# Nanobody swaps against an XRE-family regulator

The surface this nanobody covers is mostly helical, with oily and aromatic side chains lying beside a pair of aspartates. It belongs to an XRE-family helix-turn-helix transcriptional regulator from Halarsenatibacter silvermanii, and the sequence used may be just one domain of that protein. Nothing here has been tested at the bench: the structures and all changes in binding are computed.

Target: MYYYYQKNRLDNLIKHRVERGLTQQDMADYLGMGRSTYQRKEYGENQFLLNESIILMLFFGEPFMDLFGDLFESFARMEVDKNS

Starting nanobody: QVQLVESGGGSVQAGGSLRLSCAASGSTFRTSGMGWFRQAPGKEREGVAALNRIGGSTYYANSVKGRFTVSLDNAKNTVYLQMNSLKPEDTALYYCAAAISLRTLLGGDESRIYWGQGTQVTVSA

Backbone model:
């Protein structure tokens, strides 16, 4: 299996944040990072660390797929199972 | 849906010590900023000491630096205020408060802050 990463905005995460009336600054403050750093991660330009993703799951009370399911659309598969 | 219950208030002579406790319950994971405010009669409520659970930043009002210590027991969801070298000026109703972050807690928007009922601290000369 060979994967290509494609940038993808985390629309489900954005929806959950906005529904609670929270700004990107609020989430950045909560996670201990800068607002622009949070924004880039939320927009799929950078990725959240695993521990940050777990904290967000606990914060929102949502399963991984309900927050980060957009990430599955960020990858394409290519078959690489051949003798070299 | 955070509930805060203060305890440990009381009367003490100047130079004495008290330890306030604030037990938090409900959706406490969502409130990284926790701390203490106080209000003396006829005065505005003011921040005393506060912390972030995440990152560990702290705040102390200048009037209490070196005398008061805020701390957290994550296992008990309880924030403490250790008050040493108490002065009559420290007499006030002390409130526990919680918010999403320390910045929000200190930012002045009371609609974004969960408040406890308050516990009275009285320091006699």
């Amino acid at each position: 299996m060979y994967y290509y990463y494609q940038k993808n905005r985390l629309d489900n995460l954005i929806k959950h944040r906005v529904e609670r009336g929270l700004t990107q600054q609020d989430m950045a403050d909560y996670l201990g990072m800068g607002r622009s750093t949070y924004q880039r991660k939320e927009y799929g330009e950078n990725q959240f660390l695993l521990n940050e993703s777990i904290i967000l799951m606990l914060f929102f009370g949502e399963p991984f797929m309900d927050l980060f399911g957009d990430l599955f659309e960020s990858f394409a598969r290519m078959e690489v199972d051949k003798n070299s | 849906q955070v509930q805060l219950v203060e305890s440990g208030g009381g009367s003490v002579q100047a130079g004495g010590s008290l330890r306030l406790s604030c037990a938090a319950s409900g959706s406490t994971f969502r409130t990284s900023g926790m701390g203490w405010f106080r209000q003396a009669p006829g005065k505005e409520r003011e921040g005393v000491a506060a912390l972030n659970r995440i990152g560990g930043s702290t705040y102390y009002a200048n009037s209490v630096k070196g005398r008061f210590t805020v701390s957290l027991d994550n296992a008990k969801n309880t924030v403490y205020l250790q008050m040493n070298s108490l002065k009559p000026e420290d007499t006030a109703l002390y409130y526990c408060a919680a918010a999403i972050s320390l910045r929000t807690l200190l930012g002045g928007d009371e609609s974004r802050i969960y408040w406890g009922q308050g516990t009275q601290v009285t320091v006699s000369a």

Residues are numbered sequentially along each chain, not by an antibody scheme. Each round changes the current lead, meaning the best design so far, which at first is the starting nanobody.

1. Q: What happens with S111->R and R112->Y in the binder's CDR3? S111 has no steady contact, while R112 forms a salt bridge with target D26. A: Predicted affinity decreases, and the variant cannot be placed reliably on the target. Losing the charge pair may contribute, but the two swaps are not tested apart.

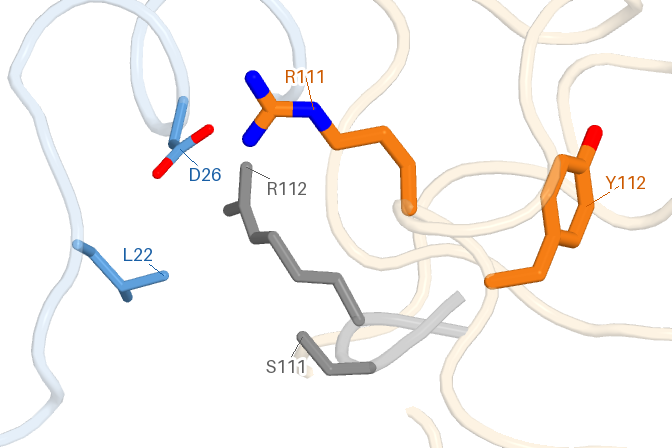
S111->R and R112->Y overlaid on the earlier pose near target L22 and D26, with old side chains gray, new ones orange and target residues blue. The close-ups each come from a single predicted structure, whose polar contacts are dashed; the text counts only contacts that most of the models share.

2. Q: How about S32->M in CDR1 together with R112->H? The serine rests against target Y30, and the arginine pairs with target D26. A: The pair decreases predicted affinity and leaves the binding geometry uncertain. Methionine may need more room than serine, and a mostly neutral histidine is a weak substitute in a salt bridge.

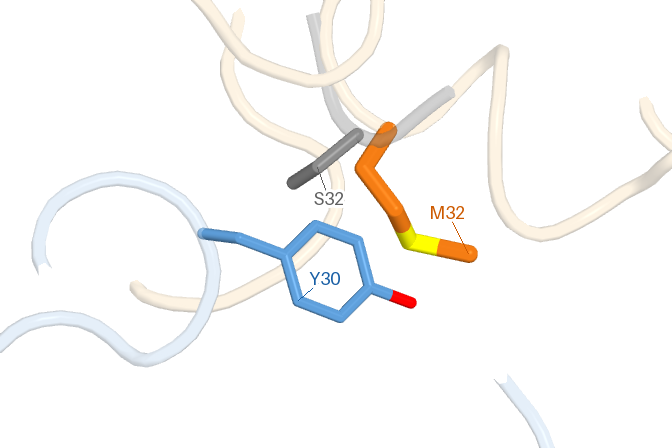
S32->M overlaid on the earlier pose, with target Y30.

3. Q: What does S101->P do in CDR3, where the serine lies against target D29? A: Predicted affinity goes down, with no dependable pose to inspect. Proline restricts the backbone and removes both an amide hydrogen and the serine hydroxyl, which may not suit a loop passing an aspartate.

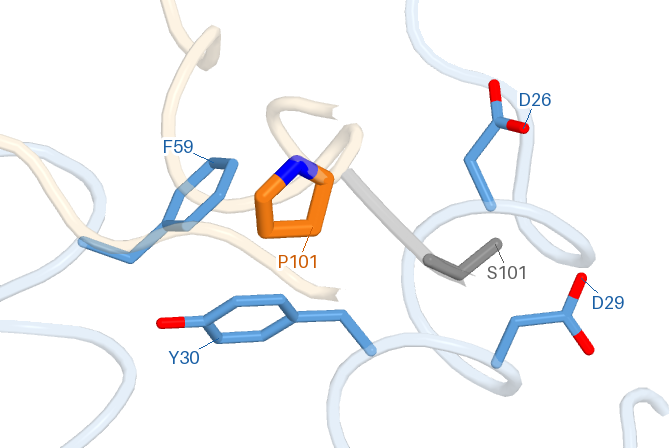
S101->P overlaid on the earlier pose, with target D26, D29, Y30 and F59.

4. Q: What comes of I54->V in CDR2? The isoleucine leans on target Y30 and L31. A: A decrease in predicted affinity, and an unresolved placement. Valine is one carbon shorter, so it plausibly covers these hydrophobic neighbors less well.

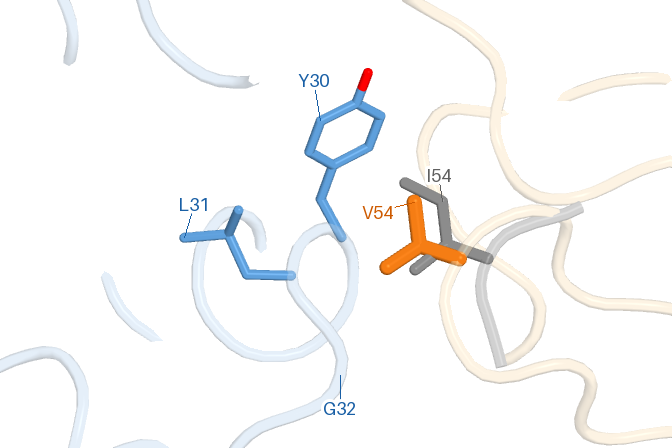
I54->V, with target Y30, L31 and G32.

5. Q: How do F29->L and R30->Y fare in CDR1? F29 nestles against target I55, L58 and F59, and its backbone hydrogen-bonds to target Y30. R30 touches target F59, bonds to its backbone and sits near the like-charged target R20. A: Together they decrease predicted affinity. No trustworthy pose emerges, so it is unclear whether the smaller leucine or the new tyrosine ring is responsible.

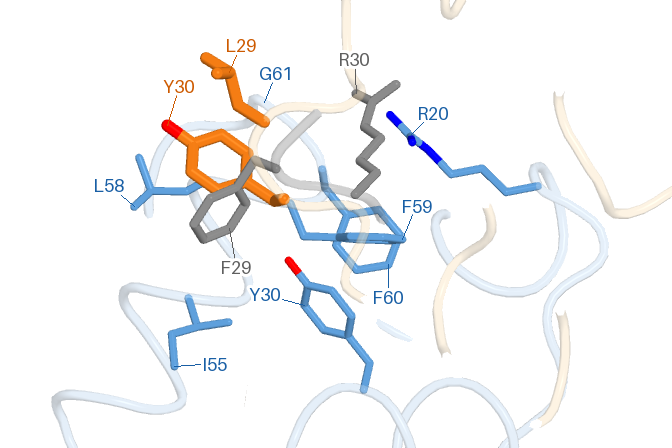
F29->L and R30->Y, with target residues including R20, Y30, I55, L58 and F59.

6. Q: What about F29->M in CDR1 with I100->F in CDR3? F29 meets target Y30, I55, L58 and F59, and I100 touches target D26, Y30 and F59. A: Predicted affinity increases greatly, and this variant becomes the current lead. M29 keeps the backbone hydrogen bond to Y30 and the contact with L58. F100 retains the isoleucine's partners and adds target L22. Elsewhere, binder S32 gains a hydrogen bond to the target backbone at Y30, binder N52 gains bonds to it at D29 and Y30, and the R112 salt bridge disappears. A larger ring and a more flexible methionine may let the loops settle closer, though neither swap can be credited alone.

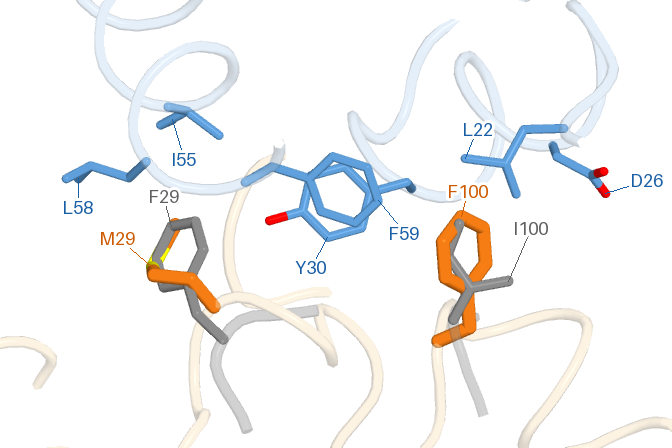
F29->M and I100->F, with target L22, D26, Y30, I55, L58 and F59.

7. Q: What is the effect of N52->L in CDR2? The asparagine hydrogen-bonds to the target backbone at D29 and Y30. A: Predicted affinity decreases sharply, and the pose becomes unreliable. Leucine is similar in size but has no amide, so it probably leaves those backbone groups without a partner.

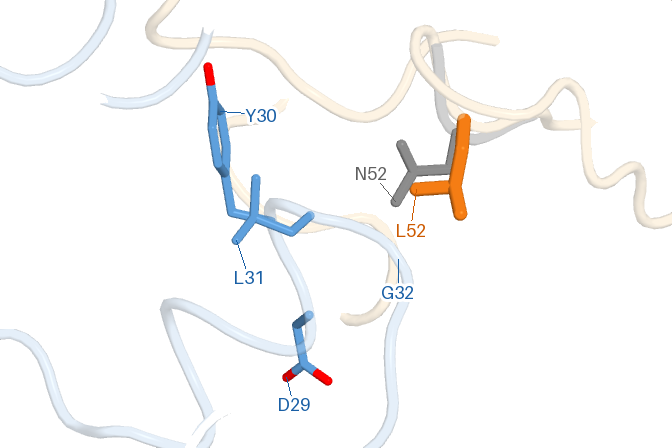
N52->L overlaid on the earlier pose, with target D29, Y30, L31 and G32.

8. Q: Where does F100->W lead? The binder's phenylalanine sits among target L22, D26, Y30 and F59. A: To a decrease in predicted affinity. Tryptophan keeps these neighbors and even adds a hydrogen bond to the D26 backbone, so the contacts do not explain the loss. Its larger ring may simply fit less comfortably.

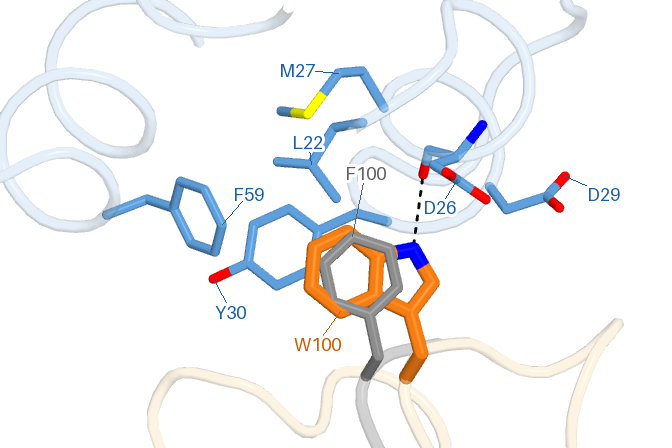
F100->W, with target L22, D26, M27, D29, Y30 and F59.

9. Q: How does CDR3 respond to R103->T? The arginine lies along target D29 and forms a salt bridge with it. A: Predicted affinity decreases. Threonine still touches D29, but the salt bridge is gone. A new backbone hydrogen bond between binder G55 and target L31 apparently does not make up for the missing charge.

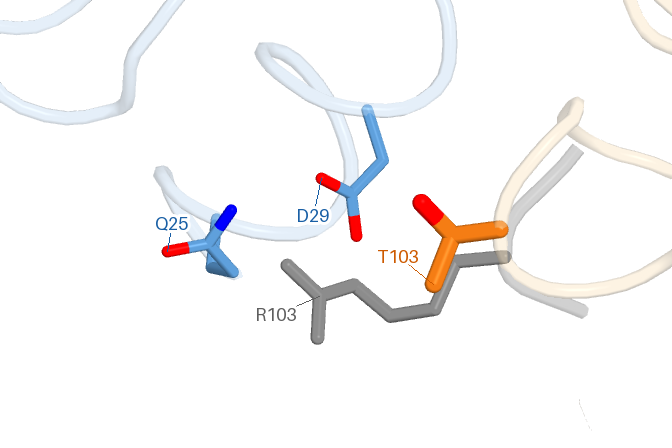
R103->T, with target Q25 and D29.

10. Q: What follows from G55->L in CDR2, where the glycine only grazes target L31 and G32? A: A large decrease in predicted affinity, with no clear docking arrangement. A branched, oily side chain may be awkward at this edge of the site, or the loop may benefit from glycine's flexibility.

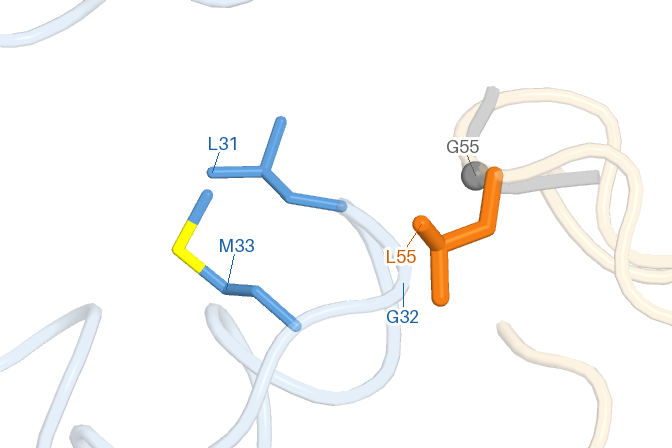
G55->L overlaid on the earlier pose, with target L31, G32 and M33.

11. Q: And S32->V in CDR1? The serine touches target Y30 and hydrogen-bonds to its backbone. A: Predicted affinity falls steeply, and the variant finds no convincing position. Valine lacks the hydroxyl and adds a branch, so both lost bonding and crowding are plausible.

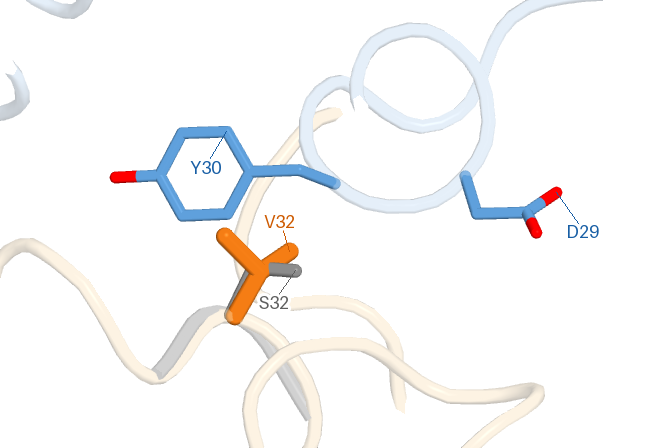
S32->V overlaid on the earlier pose, with target D29 and Y30.

12. Q: What do T31->F in CDR1 and N52->S in CDR2 do together? T31 just brushes target Y30, while N52 bonds to the target backbone at D29 and Y30. A: They decrease predicted affinity substantially and leave the pose in doubt. Serine may be too short to replace asparagine, which would agree with round 7, but the bulky phenylalanine could also be at fault.

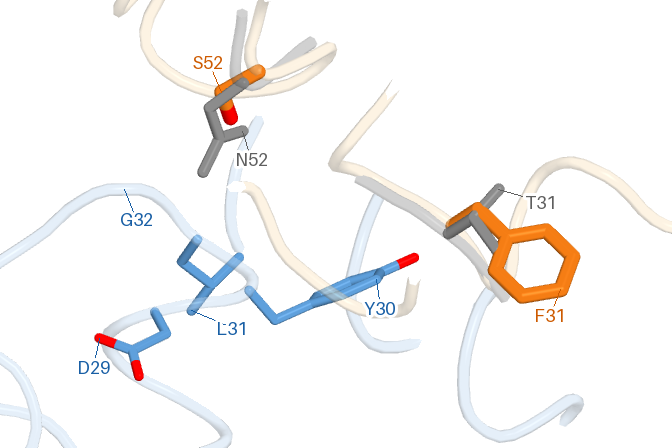
T31->F and N52->S, with target D29, Y30, L31 and G32.

13. Q: How does the binder take M29->W with R103->A? M29 touches target L58 and bonds through its backbone to target Y30, and R103 pairs with target D29. A: Predicted affinity decreases by a wide margin, without a credible pose. Alanine gives up the charge, as threonine does in round 9, and tryptophan may be too large for its spot. Their separate shares are unknown.

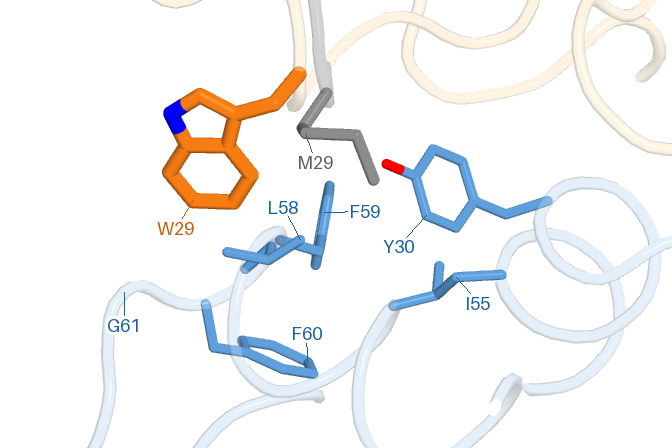
M29->W, with target residues including Y30, I55, L58 and F59.

14. Q: What results from two glutamines, S32->Q and R103->Q? The serine bonds to the backbone of target Y30, and the arginine bridges to target D29. A: A marked decrease in predicted affinity, and no settled geometry. Glutamine is polar, but it may be too long at position 32 and offers no charge at 103. Either could matter.

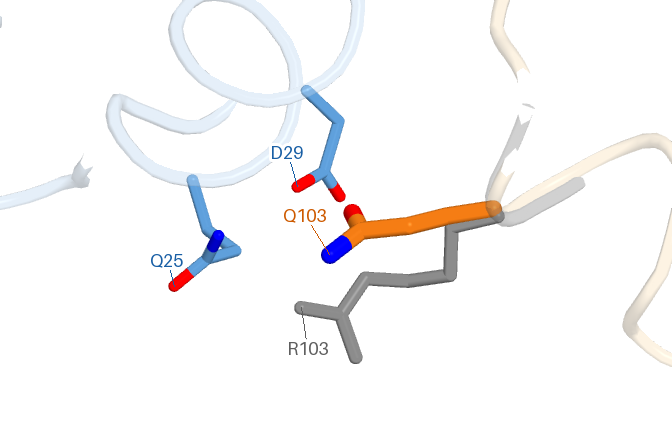
R103->Q overlaid on the earlier pose, with target Q25 and D29.

15. Q: What does R30->A change in CDR1? In the current lead, this arginine hydrogen-bonds to the backbone of target F59. A: Predicted affinity increases, and the variant takes over as the current lead. Alanine makes only glancing contact with target Y30 and F59, so new contacts do not account for the gain. It may help to shed a long, flexible side chain whose charge sat near target R20 in the starting design.

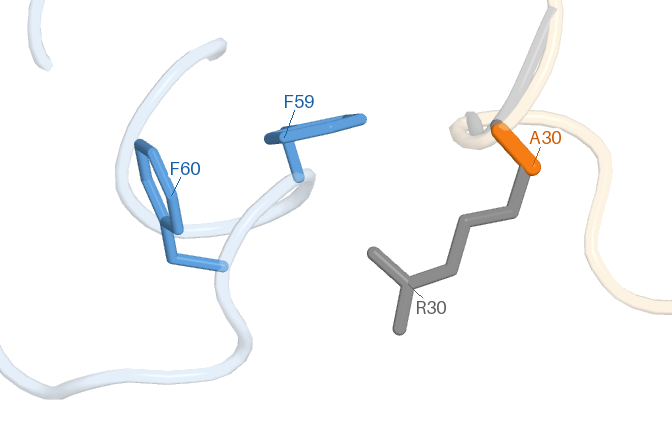
R30->A, with target F59 and F60.

16. Q: What happens with G55->R in CDR2 and R103->K in CDR3? G55 lightly touches target L31, and R103 forms the salt bridge with target D29. A: Predicted affinity is essentially unchanged, so the current lead stays. Lysine preserves the bridge to D29. R55 rests on target G32, hydrogen-bonds to its backbone and forms a salt bridge with target E52. Position 55 can therefore hold a side chain, although the two swaps could be offsetting each other.

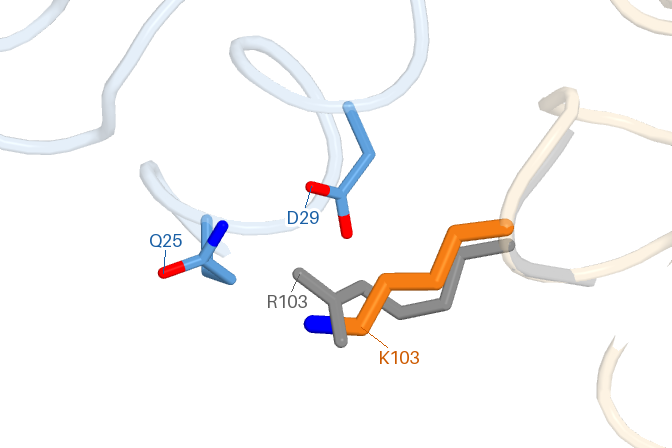
R103->K, with target Q25 and D29.

The best design overall comes from round 15 and carries F29->M, R30->A and I100->F. Its predicted affinity is far above that of the starting nanobody, though its modelled interface is only moderately certain.

Final nanobody: QVQLVESGGGSVQAGGSLRLSCAASGSTMATSGMGWFRQAPGKEREGVAALNRIGGSTYYANSVKGRFTVSLDNAKNTVYLQMNSLKPEDTALYYCAAAFSLRTLLGGDESRIYWGQGTQVTVSA

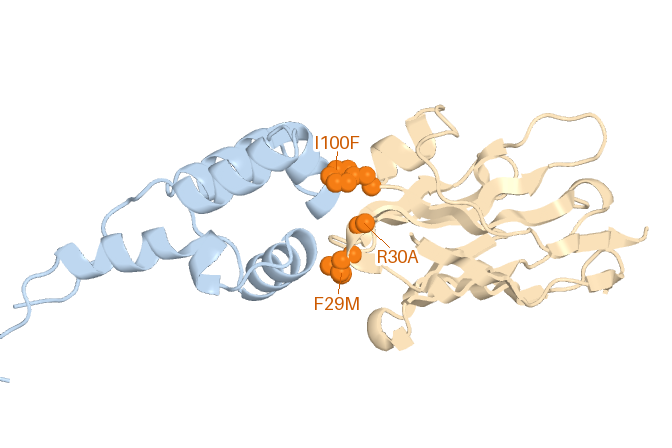
The whole final complex, with the target pale blue, the binder pale orange and the side chains that differ from the start as orange spheres.

So what does this target want? The predictions favor hydrophobic cover around its Y30. Binder F100 meets that tyrosine along with target L22, D26 and F59, binder M29 lies against target I55 and L58, and binder I54 covers target Y30, L31 and I55. Size seems to matter, since tryptophan at 100 and valine at 54 each lower predicted affinity.

They also favor compact polar side chains facing the target backbone, with binder S32 bonding to Y30 and binder N52 to D29. The target's D29 appears to want a positive partner at binder position 103, either arginine or possibly lysine. At binder position 30, alanine is preferred over arginine.

The swaps to avoid, on these predictions, are oily replacements at binder positions 32 and 52, leucine at 55, proline at 101 and neutral residues at 103. An extra hydrogen bond or salt bridge does not by itself promise higher predicted affinity.